Q: A histidine on one of the target's helices faces both helices of a small binder. The target is a PAS fold-3 domain-containing protein from Streptacidiphilus: MHPHLPPPSLTQQVCALRERLETEYGEGQDRAERALLAHAHSHLAQLERLTGALGEQAAEGTDDEAAEATLLGDAEWDLVRDEVAWSTEMFRIFARAPQDGPLTLDQLPGVLHPEDRHTVSRLLTEALVDGRPIDAEFRLRLADGTVREVHCVGAPRFADDGCVQAVWLALRARRVG

The starting minibinder is: MTRQERADLAFARDVRYLRRRIRLSIEMSRGAGLPVLLAIAQEMRAVLGRIAREHRRQVEARRAQ

Folding the sequences together gives this model.
């Protein structure tokens, strides 16, 4: 009998979070709940990956593409003032000069891969109009023809009356180089 | 820069990205009135903080060698 147990490792803590999420939720009942559950599962997968990487030395033959510098962009669309704010790295992700300002909604289709245009337009409309969260991967077609994959997570911020006041976005892309 | 140093930077950037994503989930869960998901997302933030602290400790230990 082992009456004393050591404190939980980080791996055990992440495992407990997964068990809790799976125990407390089977399926979300509406679209907002289902989207938030999908985000939670995505976060757990990343927590598991990061925990597994703790203490590892960079192995010979490690995929350097996965270890390359990652561009992390942030944006906020203020729907009350119709203003968009981009972090500096957003301009790098879109290969856009900062003096040109953030992309407008009208300009966005021109930088998307043609196959992804309809899907991204629908996701943005649902976020801006219905306050639906975004969690999607899509491709940019940059001016030089380069295709860049991005992962976008977006969240609405609601005004006191329940209308969407703003949408926050976070993007992750690999630096081409 | 060594392979290990590149890996350490990549890890730190992944931590920053995940922290931003979890923050968005906290705001969304609060706005949607989903207290169980909010609590889980807040605990994810706490666990990520512990992961980041442990990684920093390992980086410091490697530099001391």
């Amino acid at each position: 009998m082992h009456p004393h147990l050591p404190p939980p490792s980080l791996t055990q803590q992440v495992c407990a979070l997964r068990e809790r999420l799976e125990t407390e939720y089977g399926e979300g009942q509406d679209r907002a709940e289902r989207a938030l559950l999908a985000h939670a599962h995505s976060h757990l997968a990343q927590l598991e990956r990061l925990t597994g990487a703790l203490g590892e030395q960079a192995a010979e033959g490690t995929d350097d593409e996965a270890a390359e510098a990652t561009l992390l962009g942030d944006a906020e669309w203020d729907l009350v003032r119709d203003e968009v704010a981009w972090s500096t790295e957003m301009f790098r992700i879109f290969a856009r000069a900062p003096q040109d300002g953030p992309l407008t909604l009208d300009q966005l289709p021109g930088v998307l891969h043609p196959e992804d245009r309809h899907t991204v337009s629908r996701l943005l409309t649902e976020a801006l109009v219905d306050g639906r969260p975004i969690d999607a991967e899509f491709r940019l077609r940059l001016a030089d023809g380069t295709v860049r994959e991005v992962h976008c997570v977006g969240a609405p911020r609601f005004a006191d009356d329940g209308c969407v006041q703003a949408v926050w976005l976070a993007l992750r892309a690999r630096r081409v180089g | 820069m060594t392979r290990q140093e590149r890996a350490d930077l990549a890890f730190a950037r992944d931590v920053r990205y995940l922290r931003r994503r979890i923050r968005l989930s906290i705001e969304m869960s609060r706005g949607a009135g989903l207290p169980v998901l909010l609590a889980i997302a807040q605990e994810m933030r706490a666990v990520l903080g512990r992961i980041a602290r442990e990684h920093r400790r390992q980086v410091e230990a490697r530099r001391a060698q």

What surrounds that histidine?

A: The target's His43 lies beside a leucine-rich stretch that includes Leu47, Leu50 and Leu54, with a sheet carrying Asp74 and Trp168 nearby. All structures and outcomes here are computed predictions, untested by experiment.

Q: What happens when the binder takes L18V, H55W and Q58Y?

A: The variant ranks far lower, so the starting design remains the current lead. Binder Leu18 originally rests against target His43, Gln46 and Leu47, while positions 55 and 58 lie by target Leu54. No reliable bound arrangement emerges, so the responsible mutation cannot be identified.

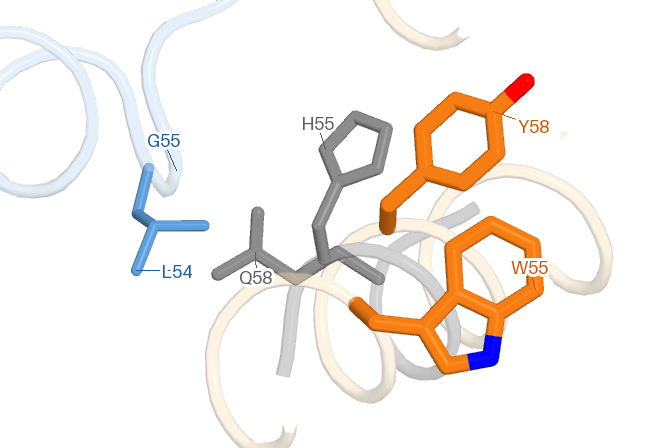
H55W and Q58Y near target Leu54 and Gly55, with old side chains gray, new ones orange and target residues blue. The close-ups each come from a single predicted structure, whose polar contacts are dashed; the description keeps to bonds found in a majority of the models.

Q: And M28L, on the binder's first helix?

A: The rank is essentially unchanged, and the mutation is left behind. Leucine keeps methionine's contacts with target Leu36 and Pro133, trading His39 and Ala155 for Pro156. Either hydrophobic side chain seems to serve.

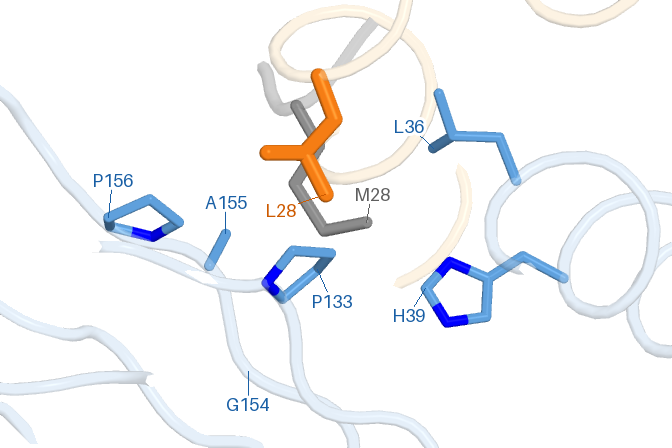
M28L among target Leu36, His39, Pro133, Ala155 and Pro156.

Q: What about R3Y with D14T?

A: Predicted binding is about the same, and neither is kept. Binder position 3 lets go of target Ala58, and position 14 exchanges a salt bridge to target Arg49 for contact with Leu50. A new hydrogen bond from binder Tyr17 to target Asp74 may offset the losses.

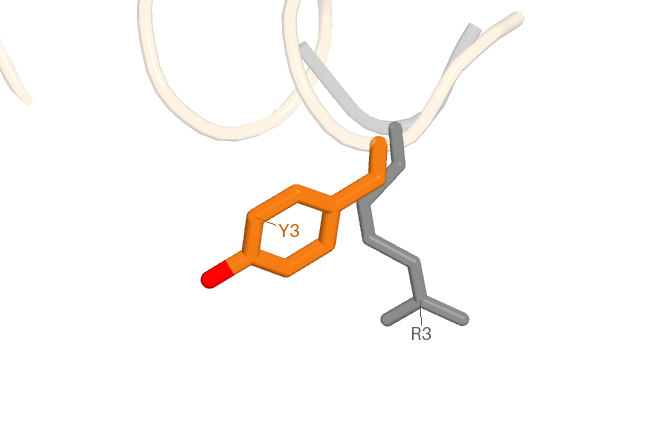
R3Y, with no target residue close enough to be drawn.

Q: How does L24E fare?

A: It ranks higher and becomes the current lead. Its own contacts do not explain why: leucine lies against target Ala155 and Trp168, whereas glutamate sits near the like-charged Glu76. The benefit may be indirect, since binder Tyr17 now reaches target Trp86 and binder Glu43 pairs with target Arg20.

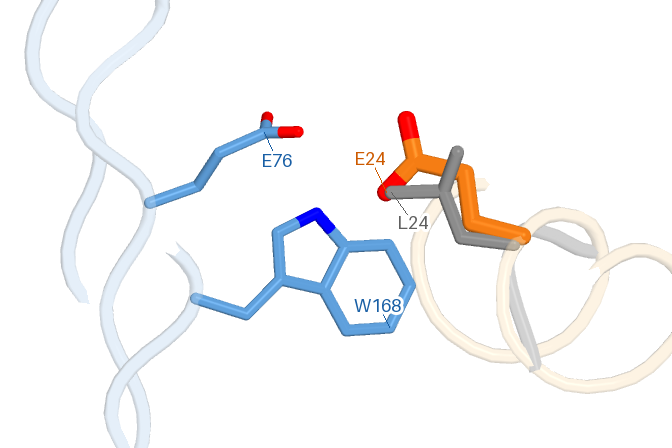
L24E near target Glu76 and Trp168.

Q: What do Y17F and I22L do?

A: Predicted binding is weaker, so both are dropped. In the current lead, binder Tyr17 hydrogen-bonds to target Asp74 and to the backbone of Asp74 and Ser87. Phenylalanine occupies the same patch but, lacking the hydroxyl, loses those bonds, a plausible cause. Binder position 22 touches target His43 either way.

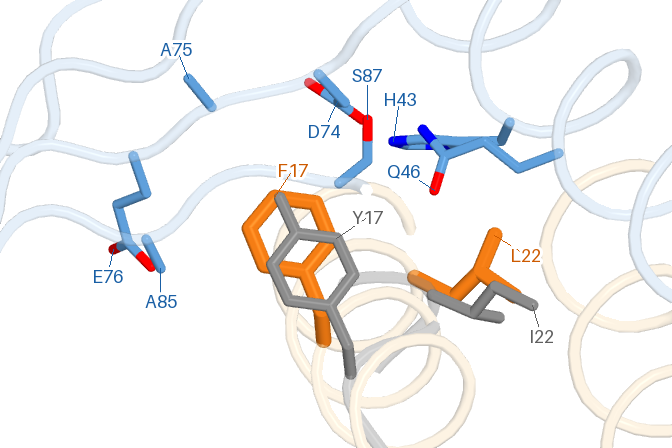
Y17F and I22L with target His43, Asp74, Ala85 and Ser87.

Q: And Y17F paired with R21Q?

A: This variant ranks lower and is set aside. The tyrosine's hydrogen bonds disappear again. Binder Arg21 also gives up its salt bridge to target Glu76 and its packing against Trp168, both of which glutamine only grazes. Either mutation could contribute.

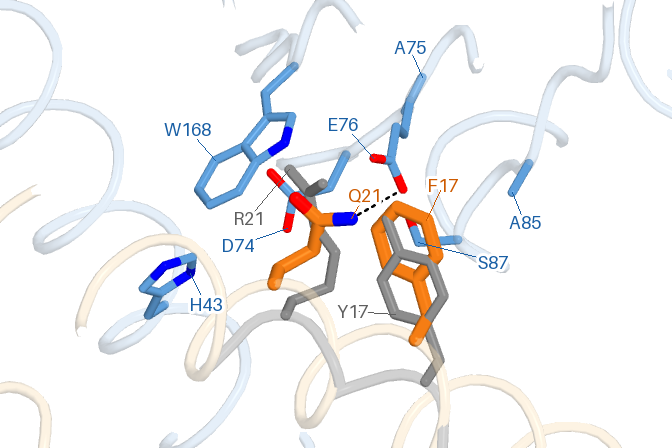
Y17F and R21Q with target Asp74, Glu76, Ser87 and Trp168.

Q: What about I22L with E54R?

A: Predicted binding is stronger, and both enter the current lead. Binder position 22 still touches target His43, and position 54, on the second helix, still meets target Leu10 and Leu54. Arginine may suit the nearby target Glu56 better than glutamate does, but neither mutation is tested alone.

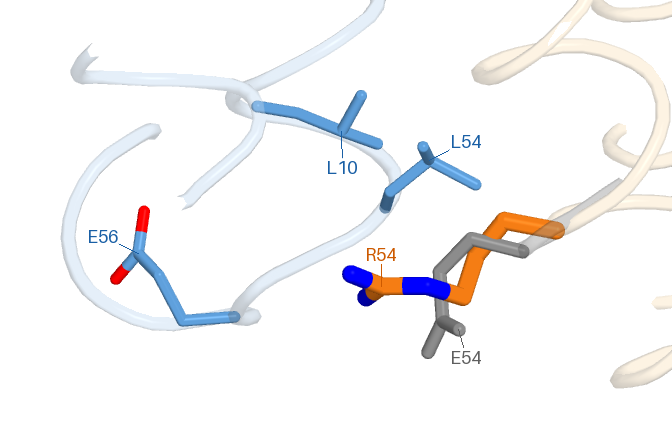
E54R beside target Leu10, Leu54 and Glu56.

Q: What follows from L18Y?

A: The rank falls sharply, and leucine stays. Tyrosine keeps contact with target His43 and Gln46 and hydrogen-bonds to Asp74, but leaves Leu47. Meanwhile, binder Tyr17 loses its bond to the backbone of target Ser87. The larger ring probably fits poorly here and disturbs its neighbor.

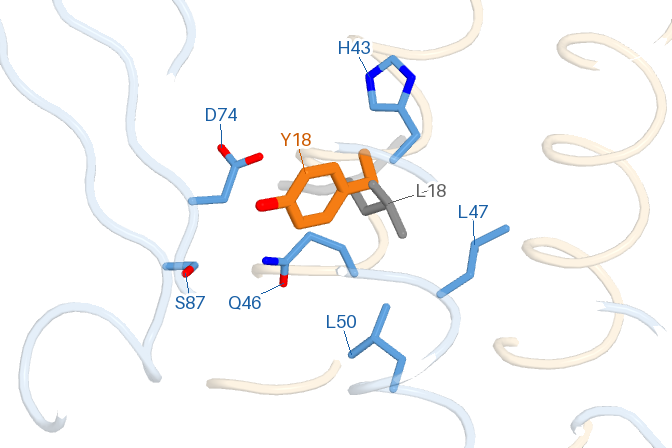
L18Y among target His43, Gln46, Leu47 and Asp74.

Q: How do R21Q and M28D compare?

A: They rank lower than the current lead and are discarded. Binder Gln21 has a hydrogen bond to target Glu76 in place of arginine's salt bridge. Binder Met28 now lies against target Arg157 and Trp168, and aspartate swaps that packing for a salt bridge to Arg157. The new polar contacts apparently fail to compensate.

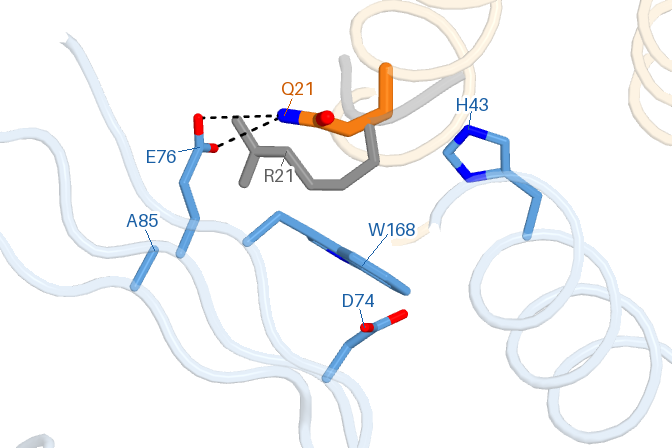
R21Q with target His43, Glu76 and Trp168.

Q: And E43V, on the second helix?

A: Predicted binding weakens, so glutamate is retained. Both side chains touch target Leu17, leaving no clear explanation in the contacts. Valine may cost a favorable charge near target Arg20, and it generally suits helices less well.

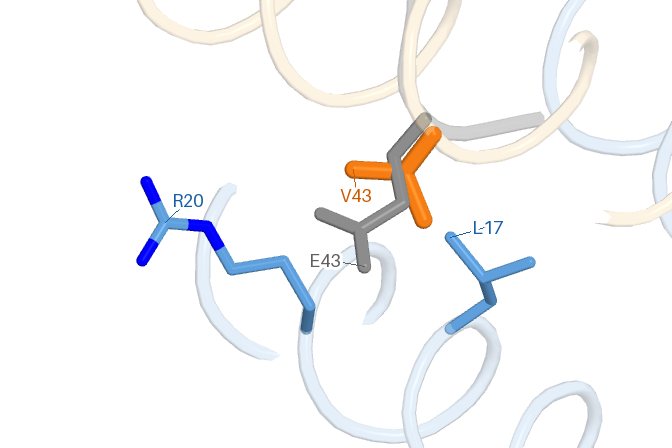
E43V beside target Leu17 and Arg20.

Q: What about D14N, M28L and I51Y?

A: Together they rank lower, and the current lead stands. Binder Asn14 keeps a hydrogen bond to target Thr88 but loses the salt bridge to Arg49. Binder Leu28 adds target Leu36, while binder Tyr51 retains target Leu10 and Leu54 and adds hydrogen bonds to Thr51 and the Leu47 backbone. The lost charge or added bulk could be responsible; extra contacts do not guarantee a higher rank.

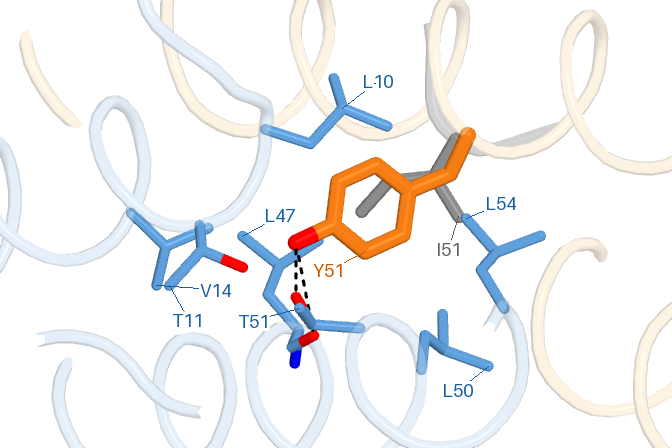
I51Y among target Leu10, Leu47, Thr51 and Leu54.

Q: What comes of E24L, S25H and S29T?

A: Predicted binding is much weaker, and none is adopted. Binder Glu24 forms a salt bridge with target Arg157 in the current lead, whereas leucine finds no stable partner. Binder His25 meets target Trp168, and Thr29 loses serine's faint touch on target Leu36. The binder shifts, and its Asp14 separates from target Arg49 and Thr88.

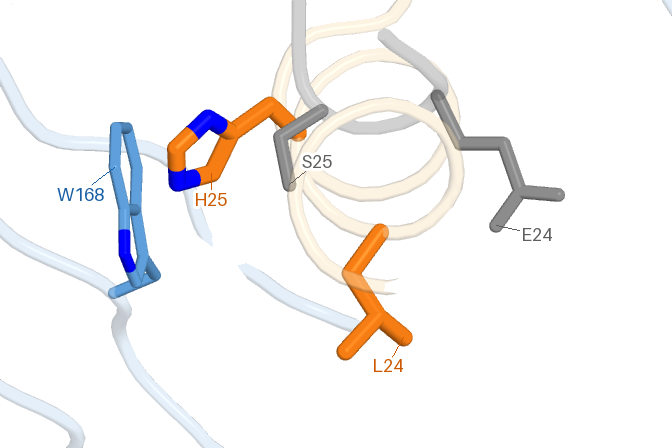
E24L and S25H near target Trp168.

Q: And D14S, R21Q and M28S?

A: The variant ranks lower and is passed over. The binder loses its salt bridges from positions 14 and 21 to target Arg49 and Glu76, and its Ser28 no longer reaches target Arg157 or Trp168. It also moves, pulling its Tyr17 off target Asp74. The shorter, neutral side chains may together hold the first helix less firmly.

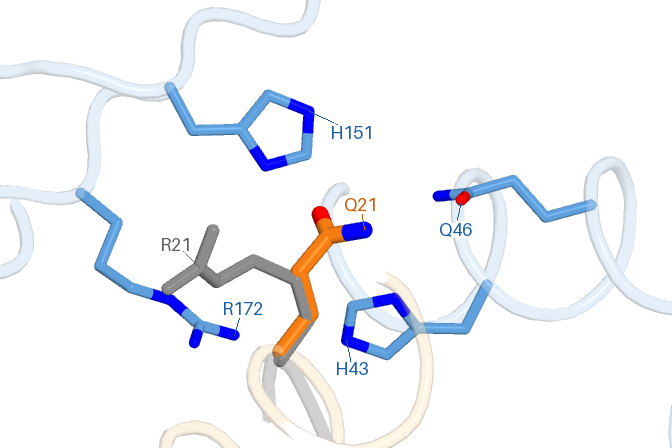
R21Q with target His43, Gln46, His151 and Arg172.

Q: How do A7E, S25M and M28L fare?

A: This variant ranks higher and takes over as the current lead. Binder position 7 has no lasting contact before or after. Where binder Ser25 only brushes the target, methionine settles against target His39, Ala40 and His43. Binder Leu28 adds target Leu36 while keeping Arg157 and Trp168. Fuller hydrophobic packing is a likely reason, though the individual contributions are unresolved.

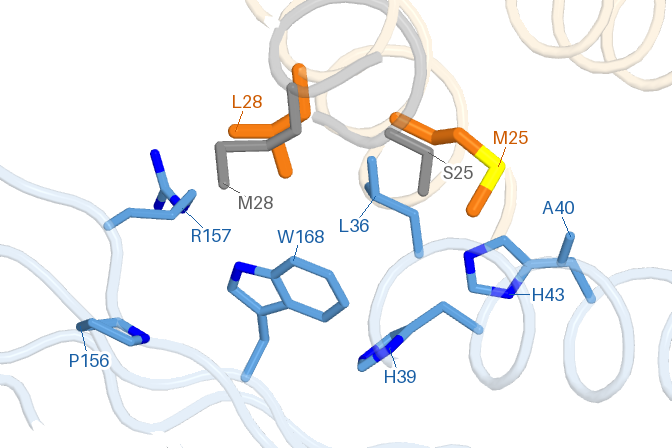
S25M and M28L against target Leu36, His39, Ala40, His43, Arg157 and Trp168.

Q: What about E24A, E43D and Q58N?

A: Predicted binding is far weaker, so the current lead holds. Binder Ala24 touches target Trp168 but forfeits the salt bridge to Arg157. Binder Asp43 exchanges contact with target Leu17 for a salt bridge to target Arg20, and binder Asn58 loses glutamine's hydrogen bond to the target's Leu54 backbone. Any of these could contribute.

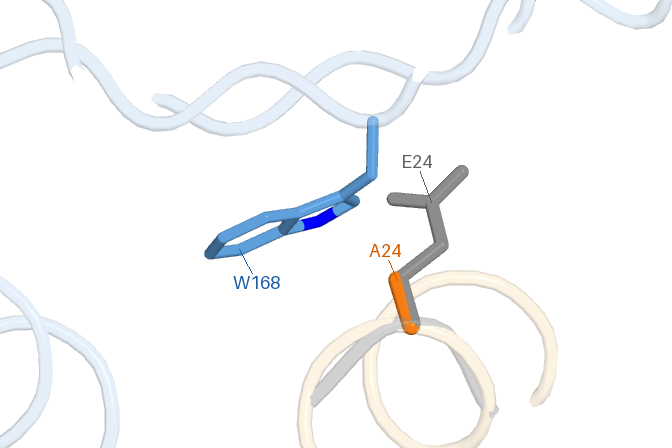
E24A beside target Trp168.

Q: Which design ranks highest overall?

A: The one carrying A7E, I22L, L24E, S25M, M28L and E54R, which ranks far above the start and has a confidently predicted interface: MTRQEREDLAFARDVRYLRRRLREMIELSRGAGLPVLLAIAQEMRAVLGRIARRHRRQVEARRAQ

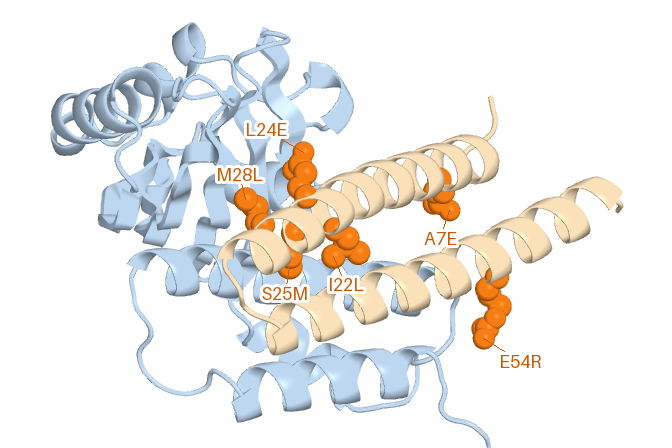
The final complex, with the target pale blue, the binder pale orange and the changed side chains as orange spheres.

Q: What does this target want from a binder?

A: The predictions favor hydrophobic packing along the target's helices: binder Leu18, Leu22 and Met25 around target His43, Leu28 between target Leu36 and Trp168, and Phe11, Met44 and Ile51 along the leucine-rich stretch.

Beside that, they favor well-placed polar groups: binder Tyr17 bonding to target Asp74 and Ser87, and binder Asp14, Arg21, Glu24 and Arg54 pairing with target Arg49, Glu76, Arg157 and Glu56, respectively. Support for most of these comes from combined mutations.

The clearest things to avoid are tyrosine at binder position 18 and valine at 43. Variants that remove the hydroxyl at 17, neutralize 21 or 24, or put a small polar residue at 28 also rank lower, always with other mutations present.